A tyrosine, sitting beside a proline in the short stretch between two cysteines, is the landmark of the site studied here. It belongs to the target, a GST N-terminal domain-containing protein from a Gammaproteobacteria bacterium. All structures and outcomes below were computed, and none was measured in an experiment.

Target sequence: MTEQYILYQYDSCPYCRRVRQFLDRVDMRVPMRDILLDREAYIDLIRGGGKGTVPCLRIERDTGDVEWLYESADIVEYINAQHRKNTLGTMG

Starting minibinder, 93 residues: NSKYEEIKKLVLKVLENPNLSGEEIQEILEEIQEIFNEIEEEDMGEEDHRYMDSYNELRIELIVAYKFMGLSEEEYKKLAIGKLKEFLKELEK

Modelled complex:
């Protein structure tokens, strides 16, 4: 994968837990920042994404472009699509 | 729907008890979160998502205010009461 991810979240958030459970299920490690314990993570989320809700996936592309993807269902769908591309041999 | 009746009771506990500390309000917010956490996603309809979305936004704002904004006890309580009144309205729709 040429994209780098950071999941903005907090531990007791039910939508965040659903994303984390999905990532565990597909055995995917994504760096995470807790917006309730890390003030700078909250600030980064607001400045970059435009709102302070979680979960939010920060997607940094190899071009340097950054996208902030909100909503747990959309995050799971996005990652699942990227995961399927990698497992179906897009490199072949 | 006993889960939302429990949630309403907890909201009213804050609204009807002006002497609660900010810490006690935070504990009640956690209790509400725990009740929402008992609802499985596959069992959620459109109303459940609306309520959970509304509460998730409110909880983040109140925790951020409590931890990061340096509000006085009275400023925090006023904010919390206002947001919980709005949330109660959503529950009663």
């Amino acid at each position: 994968m040429t994209e780098q991810y950071i999941l903005y979240q907090y531990d007791s958030c039910p939508y965040c837990r659903r994303v984390r459970q999905f990532l565990d299920r597909v055995d995917m490690r994504v760096p995470m920042r807790d917006i309730l314990l890390d003030r700078e993570a909250y600030i980064d989320l607001i400045r970059g994404g435009g709102k302070g809700t979680v979960p939010c996936l920060r997607i940094e592309r190899d071009t340097g472009d950054v996208e902030w993807l909100y909503e747990s269902a959309d995050i799971v769908e996005y990652i699942n699509a990227q995961h399927r591309k990698n497992t179906l041999g897009t490199m072949g | 729907n006993s889960k939302y009746e429990e949630i309403k009771k907890l909201v009213l506990k804050v609204l009807e008890n002006p002497n609660l500390s900010g810490e006690e309000i935070q504990e009640i917010l956690e209790e509400i979160q725990e009740i929402f956490n008992e609802i499985e996603e596959e069992d959620m309809g459109e109303e459940d998502h609306r309520y959970m979305d509304s509460y998730n936004e409110l909880r983040i704002e109140l925790i951020v205010a409590y931890k990061f904004m340096g509000l006085s006890e009275e400023e925090y309580k006023k904010l919390a009461i206002g947001k919980l009144k709005e949330f109660l309205k959503e529950l009663e729709k």

That tyrosine, Y15, lay in a helical part of the target with P14, R17 and R18. The site continued across the loop residues Y10 and S12 to a patch formed by I35, L36, R39 and Y42. The binder faced it with its second and third helices. Each candidate was built on the best design so far, called the parent, and compared with it.

The first candidate carried K67F, replacing a helix 3 lysine that hydrogen-bonded to the backbone of target L36. Binding was predicted to worsen, and the parent stayed. The candidate could not be placed reliably on the target. Phenylalanine has no side-chain donor, so the loss of that bond was a plausible cause.

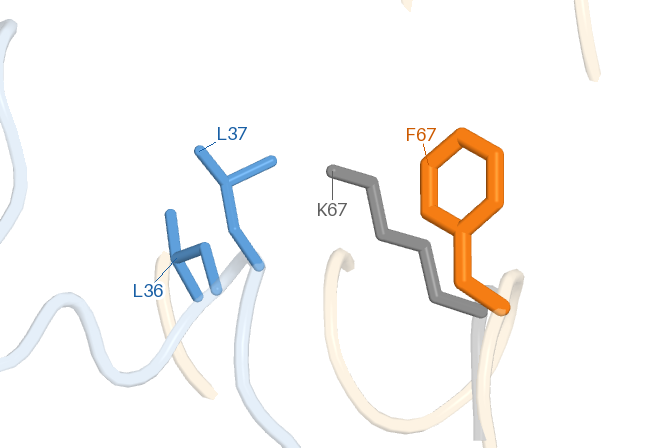
K67F laid onto the parent's pose beside target L36 and L37, with the old side chain gray, the new one orange and target residues blue. These views use one predicted model apiece and draw its polar contacts as dashes; the description keeps to bonds found in a majority of the models.

N37Q lengthened a helix 2 asparagine that hydrogen-bonded to the backbone of target S12. Adding it made no real difference to modelled binding, and it was not kept. Glutamine made the same bond, probably because it offers the same amide. Nearby, binder E40 gained a salt bridge to target R17, while binder E41 lost one to target R18.

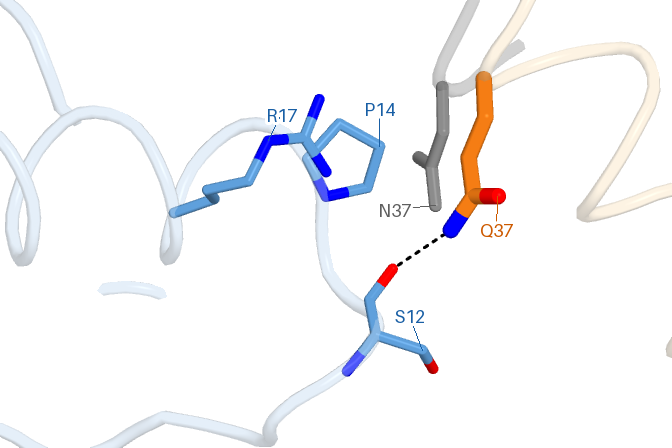
N37Q with target S12, P14 and R17.

V64I enlarged a helix 3 valine that rested against target Y42. Carrying it, the binder was expected to attach about as firmly as before, so valine remained. Isoleucine reached target L36 as well as Y42. There seemed to be room for another carbon, but little reward for it.

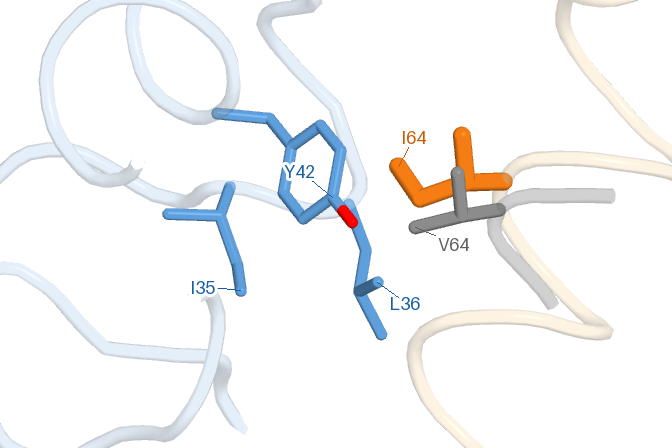
V64I with target I35, L36 and Y42.

I63V/V64L changed two neighbours that touched target L36 and Y42, respectively. Predicted binding held, and the parent was unchanged. Binder V63 still met target L36 and binder L64 met both residues, while binder F68 lost its contact with L36. The hydrophobic packing appeared to have been redistributed without a net gain.

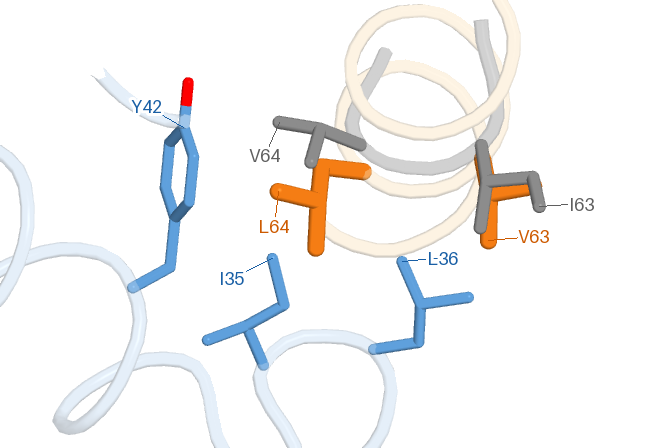
I63V/V64L with target I35, L36 and Y42.

M44D replaced a methionine in the loop between helices 2 and 3 that only grazed target Y15 and R18. It made computed binding weaker and was dropped. No dependable structure of the complex emerged, and such faint original contacts did not explain the loss. An acid near an arginine evidently did not guarantee a useful salt bridge.

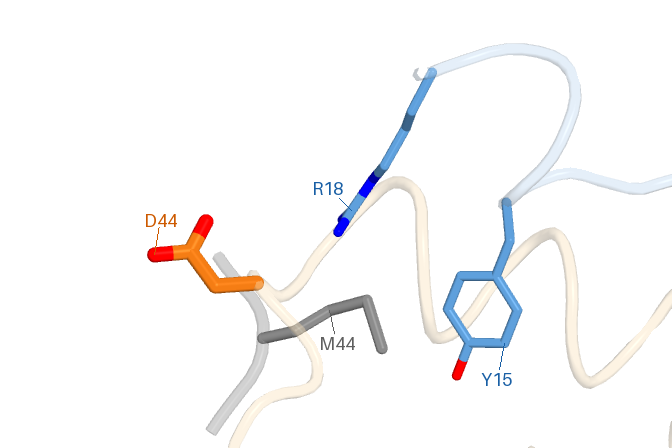
M44D with target Y15 and R18.

Q33M/E40A altered helix 2, where Q33 brushed target Y10, S12 and P14 and E40 had no lasting contact. With this pair, the binder was predicted to attach more firmly, and the candidate became the parent. M33 packed against target S12 and P14, and the backbone of A40 hydrogen-bonded to target R18. Binder N37 now engaged target R17 and binder E30 bonded to target S12, although binder E41 lost its salt bridge to R18. Methionine plausibly suited the nonpolar proline ring, but neither replacement was tested alone, so the credit belonged to the pair.

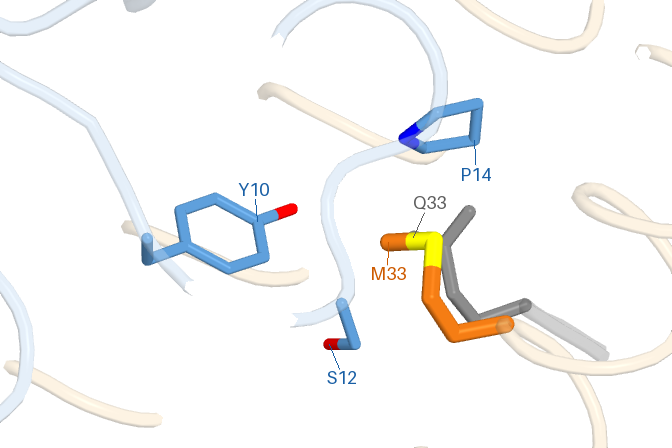
Q33M with target Y10, S12 and P14.

M33I/F68E changed both that methionine, which lay against target S12 and P14, and a helix 3 phenylalanine that leaned on target R39 and Y42. Modelled binding worsened greatly, and the pair was discarded. The binder's position became uncertain. A branched side chain may have fitted poorly at 33, or a charge may have spoiled the aromatic packing at 68, but the two effects could not be separated.

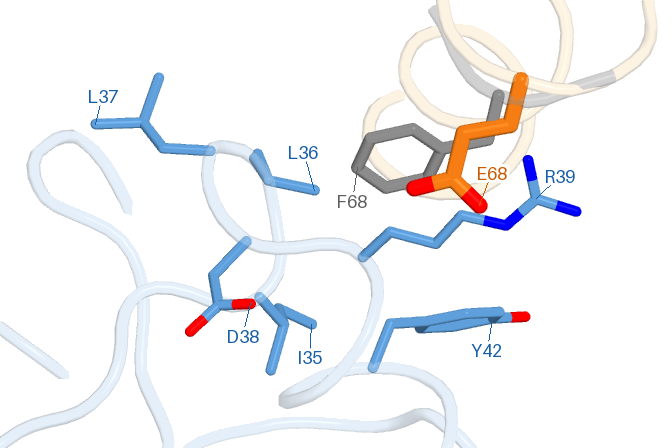
F68E laid onto the parent's pose near target L36, D38, R39 and Y42.

N56F replaced a helix 3 asparagine that hydrogen-bonded to target Y10 and to the backbone of target V54. Adding it was predicted to make binding far weaker, so asparagine stayed. No trustworthy bound arrangement was found. The ring could make neither bond and was probably too bulky for a space that suited a small amide.

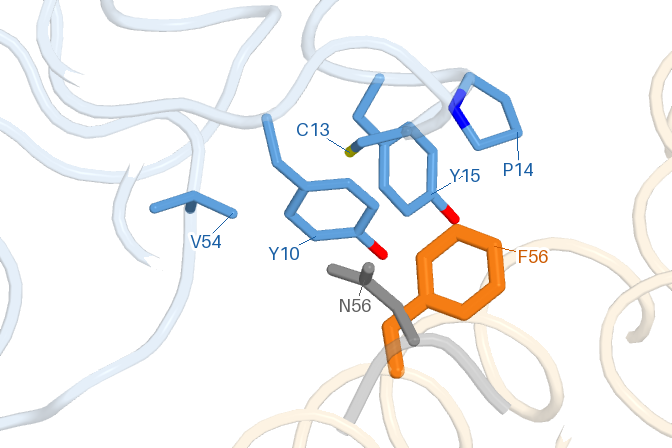
N56F with target Y10, C13, P14, Y15 and V54.

N37I returned to the helix 2 asparagine, which by now hydrogen-bonded to the target's S12 backbone and R17 while packing against its P14 and R17. Carrying isoleucine, the binder was expected to attach far less firmly, and the parent stood. The new contacts could not be assigned with confidence. Unlike the glutamine tried earlier, isoleucine has no amide, which suggested that hydrogen bonding mattered here.

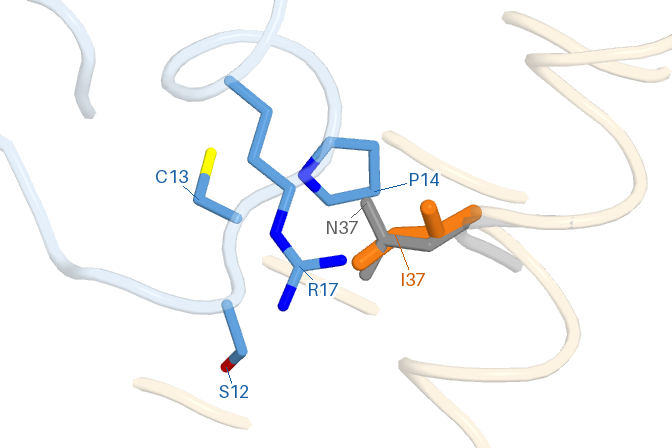
N37I laid onto the parent's pose near target S12, C13, P14 and R17.

R59F replaced a helix 3 arginine that had bonded to target S12 in the starting design but only skimmed target Y10 in the parent. Predicted binding improved greatly, and this candidate became the parent. F59 packed against target Y10 and L36, and binder F68 picked up contacts with target L36 and D38. An aromatic ring probably matched the tyrosine and leucine surfaces better than a flexible, charged chain that made little use of them.

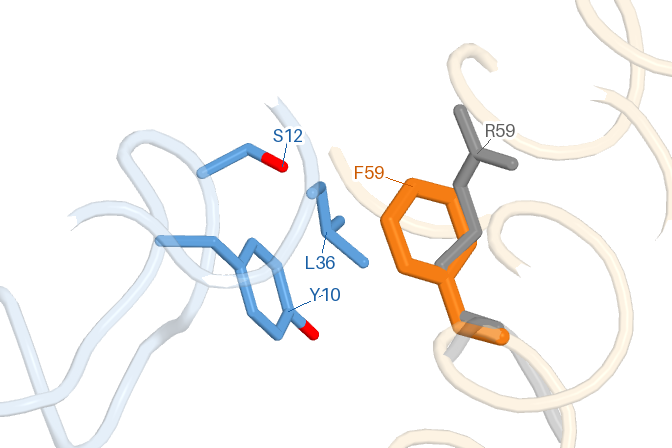
R59F with target Y10, S12 and L36.

N37L put leucine in place of the asparagine that bonded to target S12 and R17. It made modelled binding weaker and was not carried forward. Leucine lay against target S12, P14 and R17 but made neither hydrogen bond, and binder E34 lost a salt bridge to R17. As with isoleucine, nonpolar bulk seemed a poor substitute for the amide.

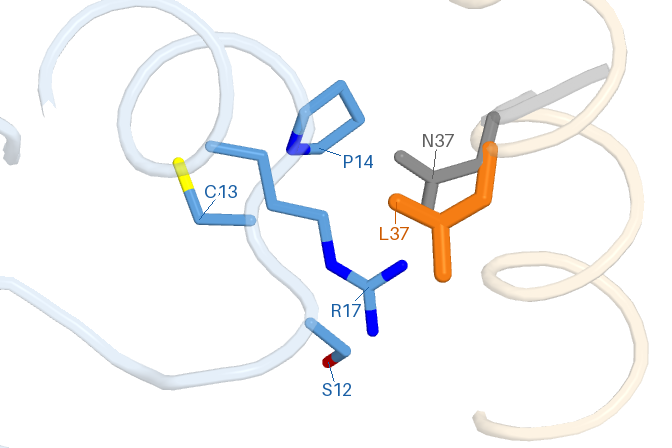
N37L with target S12, C13, P14 and R17.

Y51K changed a helix 3 tyrosine that had no consistent contact with the target. With lysine there, the binder was predicted to attach much less firmly, so tyrosine was retained. K51 made no lasting contact either, yet binder M33 came away from target S12 and P14, and binder D53 sat near the like charge of target E71. The effect was presumably indirect, with the tyrosine perhaps helping to hold the binder's helices in position.

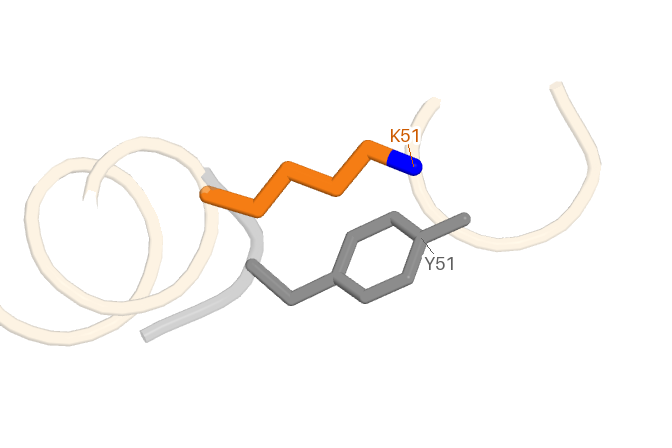
Y51K with the parent laid onto the new pose and no target residue near enough to be drawn.

K67W replaced the lysine that hydrogen-bonded to the backbone of target L36. Computed binding worsened, and the candidate was set aside. Tryptophan found no stable partner on the target. Together with K67F, this suggested that lysine's long, flexible chain reached a backbone group that rigid rings could not use.

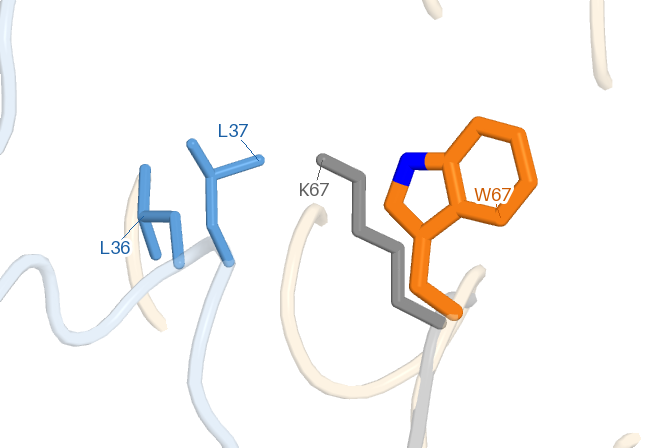
K67W with target L36 and L37.

D53V/V64M altered two helix 3 residues, an aspartate that hydrogen-bonded to target Y15 and the valine against target Y42. Adding both was expected to make binding far weaker, and neither was kept. The complex could not be modelled with confidence. Valine at 53 could not form the bond and is not favored in helices, while methionine at 64 may have been too long. Either or both could have been responsible.

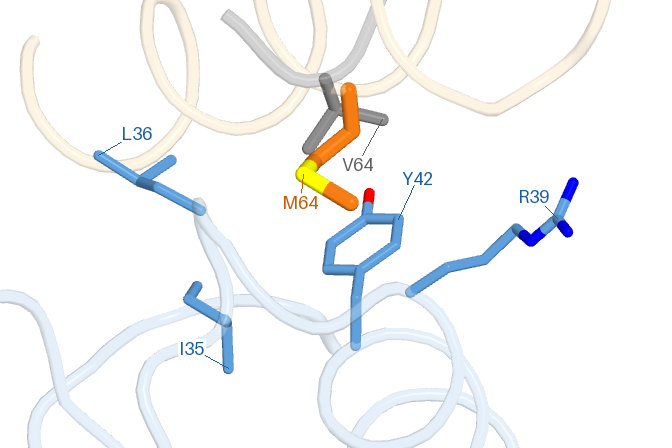
V64M with target I35, L36, R39 and Y42.

D53S changed only the aspartate bonded to target Y15. Carrying serine, the binder was predicted to attach with about equal firmness, and the parent remained. S53 also hydrogen-bonded to that tyrosine, so the negative charge appeared unnecessary.

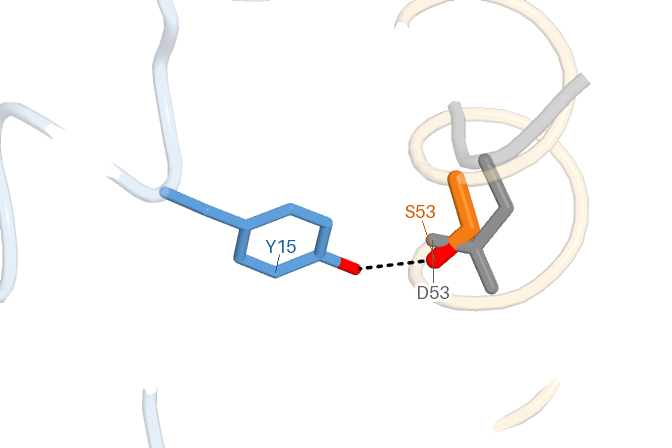
D53S with target Y15.

D48F replaced an aspartate early in helix 3 that had no regular contact with the target. Modelled binding improved, making this candidate the parent. F48 settled against target P14 and Y15. The binder's M44 also gained packing on target R18 and its N56 a hydrogen bond to target T53, although its H49 lost a bond to target Y15 and its E34 the salt bridge to target R17. The ring probably extended the interface over nonpolar surface that aspartate could not exploit.

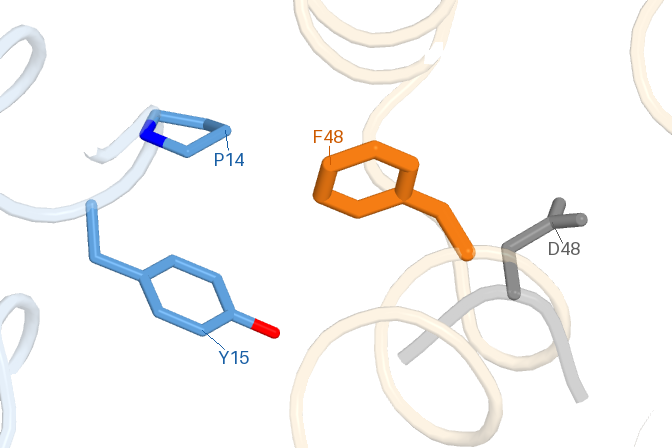
D48F with target P14 and Y15.

D53K reversed the charge of the aspartate, which now both bonded to and packed against target Y15. Adding it left predicted binding about the same, and it was not adopted. Lysine made only glancing contact with the tyrosine, while binder H49 regained its hydrogen bond there. That exchange may have compensated, or the bond from position 53 may simply have contributed little.

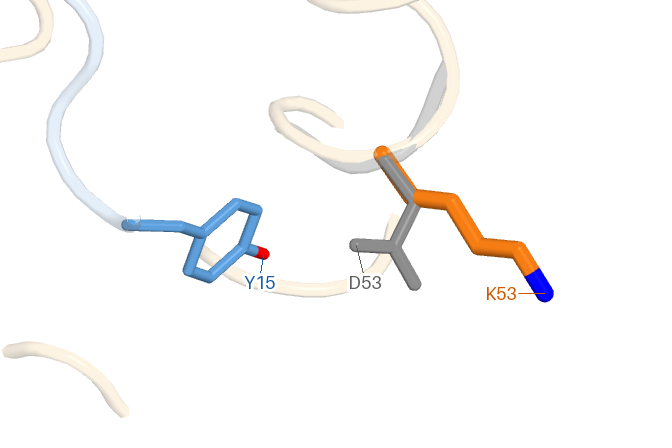
D53K with target Y15.

The best design overall carried Q33M/E40A/D48F/R59F. It was predicted to bind far better than the starting design, and its interface was modelled with confidence.

Final sequence: NSKYEEIKKLVLKVLENPNLSGEEIQEILEEIMEIFNEIAEEDMGEEFHRYMDSYNELFIELIVAYKFMGLSEEEYKKLAIGKLKEFLKELEK

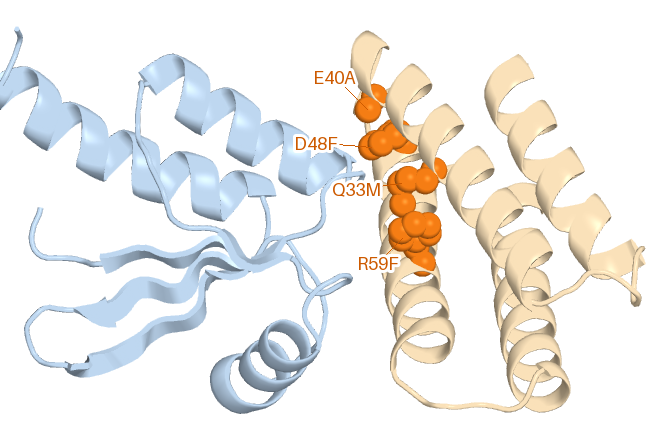
The whole final complex, with the target pale blue, the binder pale orange and the side chains that differ from the start as orange spheres.

Taken together, the predictions favored a binder that covered the target's nonpolar surfaces while keeping a few specific hydrogen bonds. The clearest gains came from phenylalanine at binder position 59, against target Y10 and L36, and at 48, against target P14 and Y15. Methionine at 33, beside target P14, was favored together with alanine at 40. Binder M52, I60, I63, V64 and F68 completed the packing, with modest aliphatic exchanges tolerated at 63 and 64.

The preferred polar anchors on the binder were an amide at 37 for target S12 and R17, asparagine at 56 for target Y10, T53 and V54, and lysine at 67 for the backbone of target L36. Position 53 accepted aspartate, serine or lysine. The predictions argued against hydrophobic replacements at the three anchors, against the pairs M33I/F68E and D53V/V64M, and against M44D and Y51K, which put charges at positions that had seemed to touch the target little or not at all.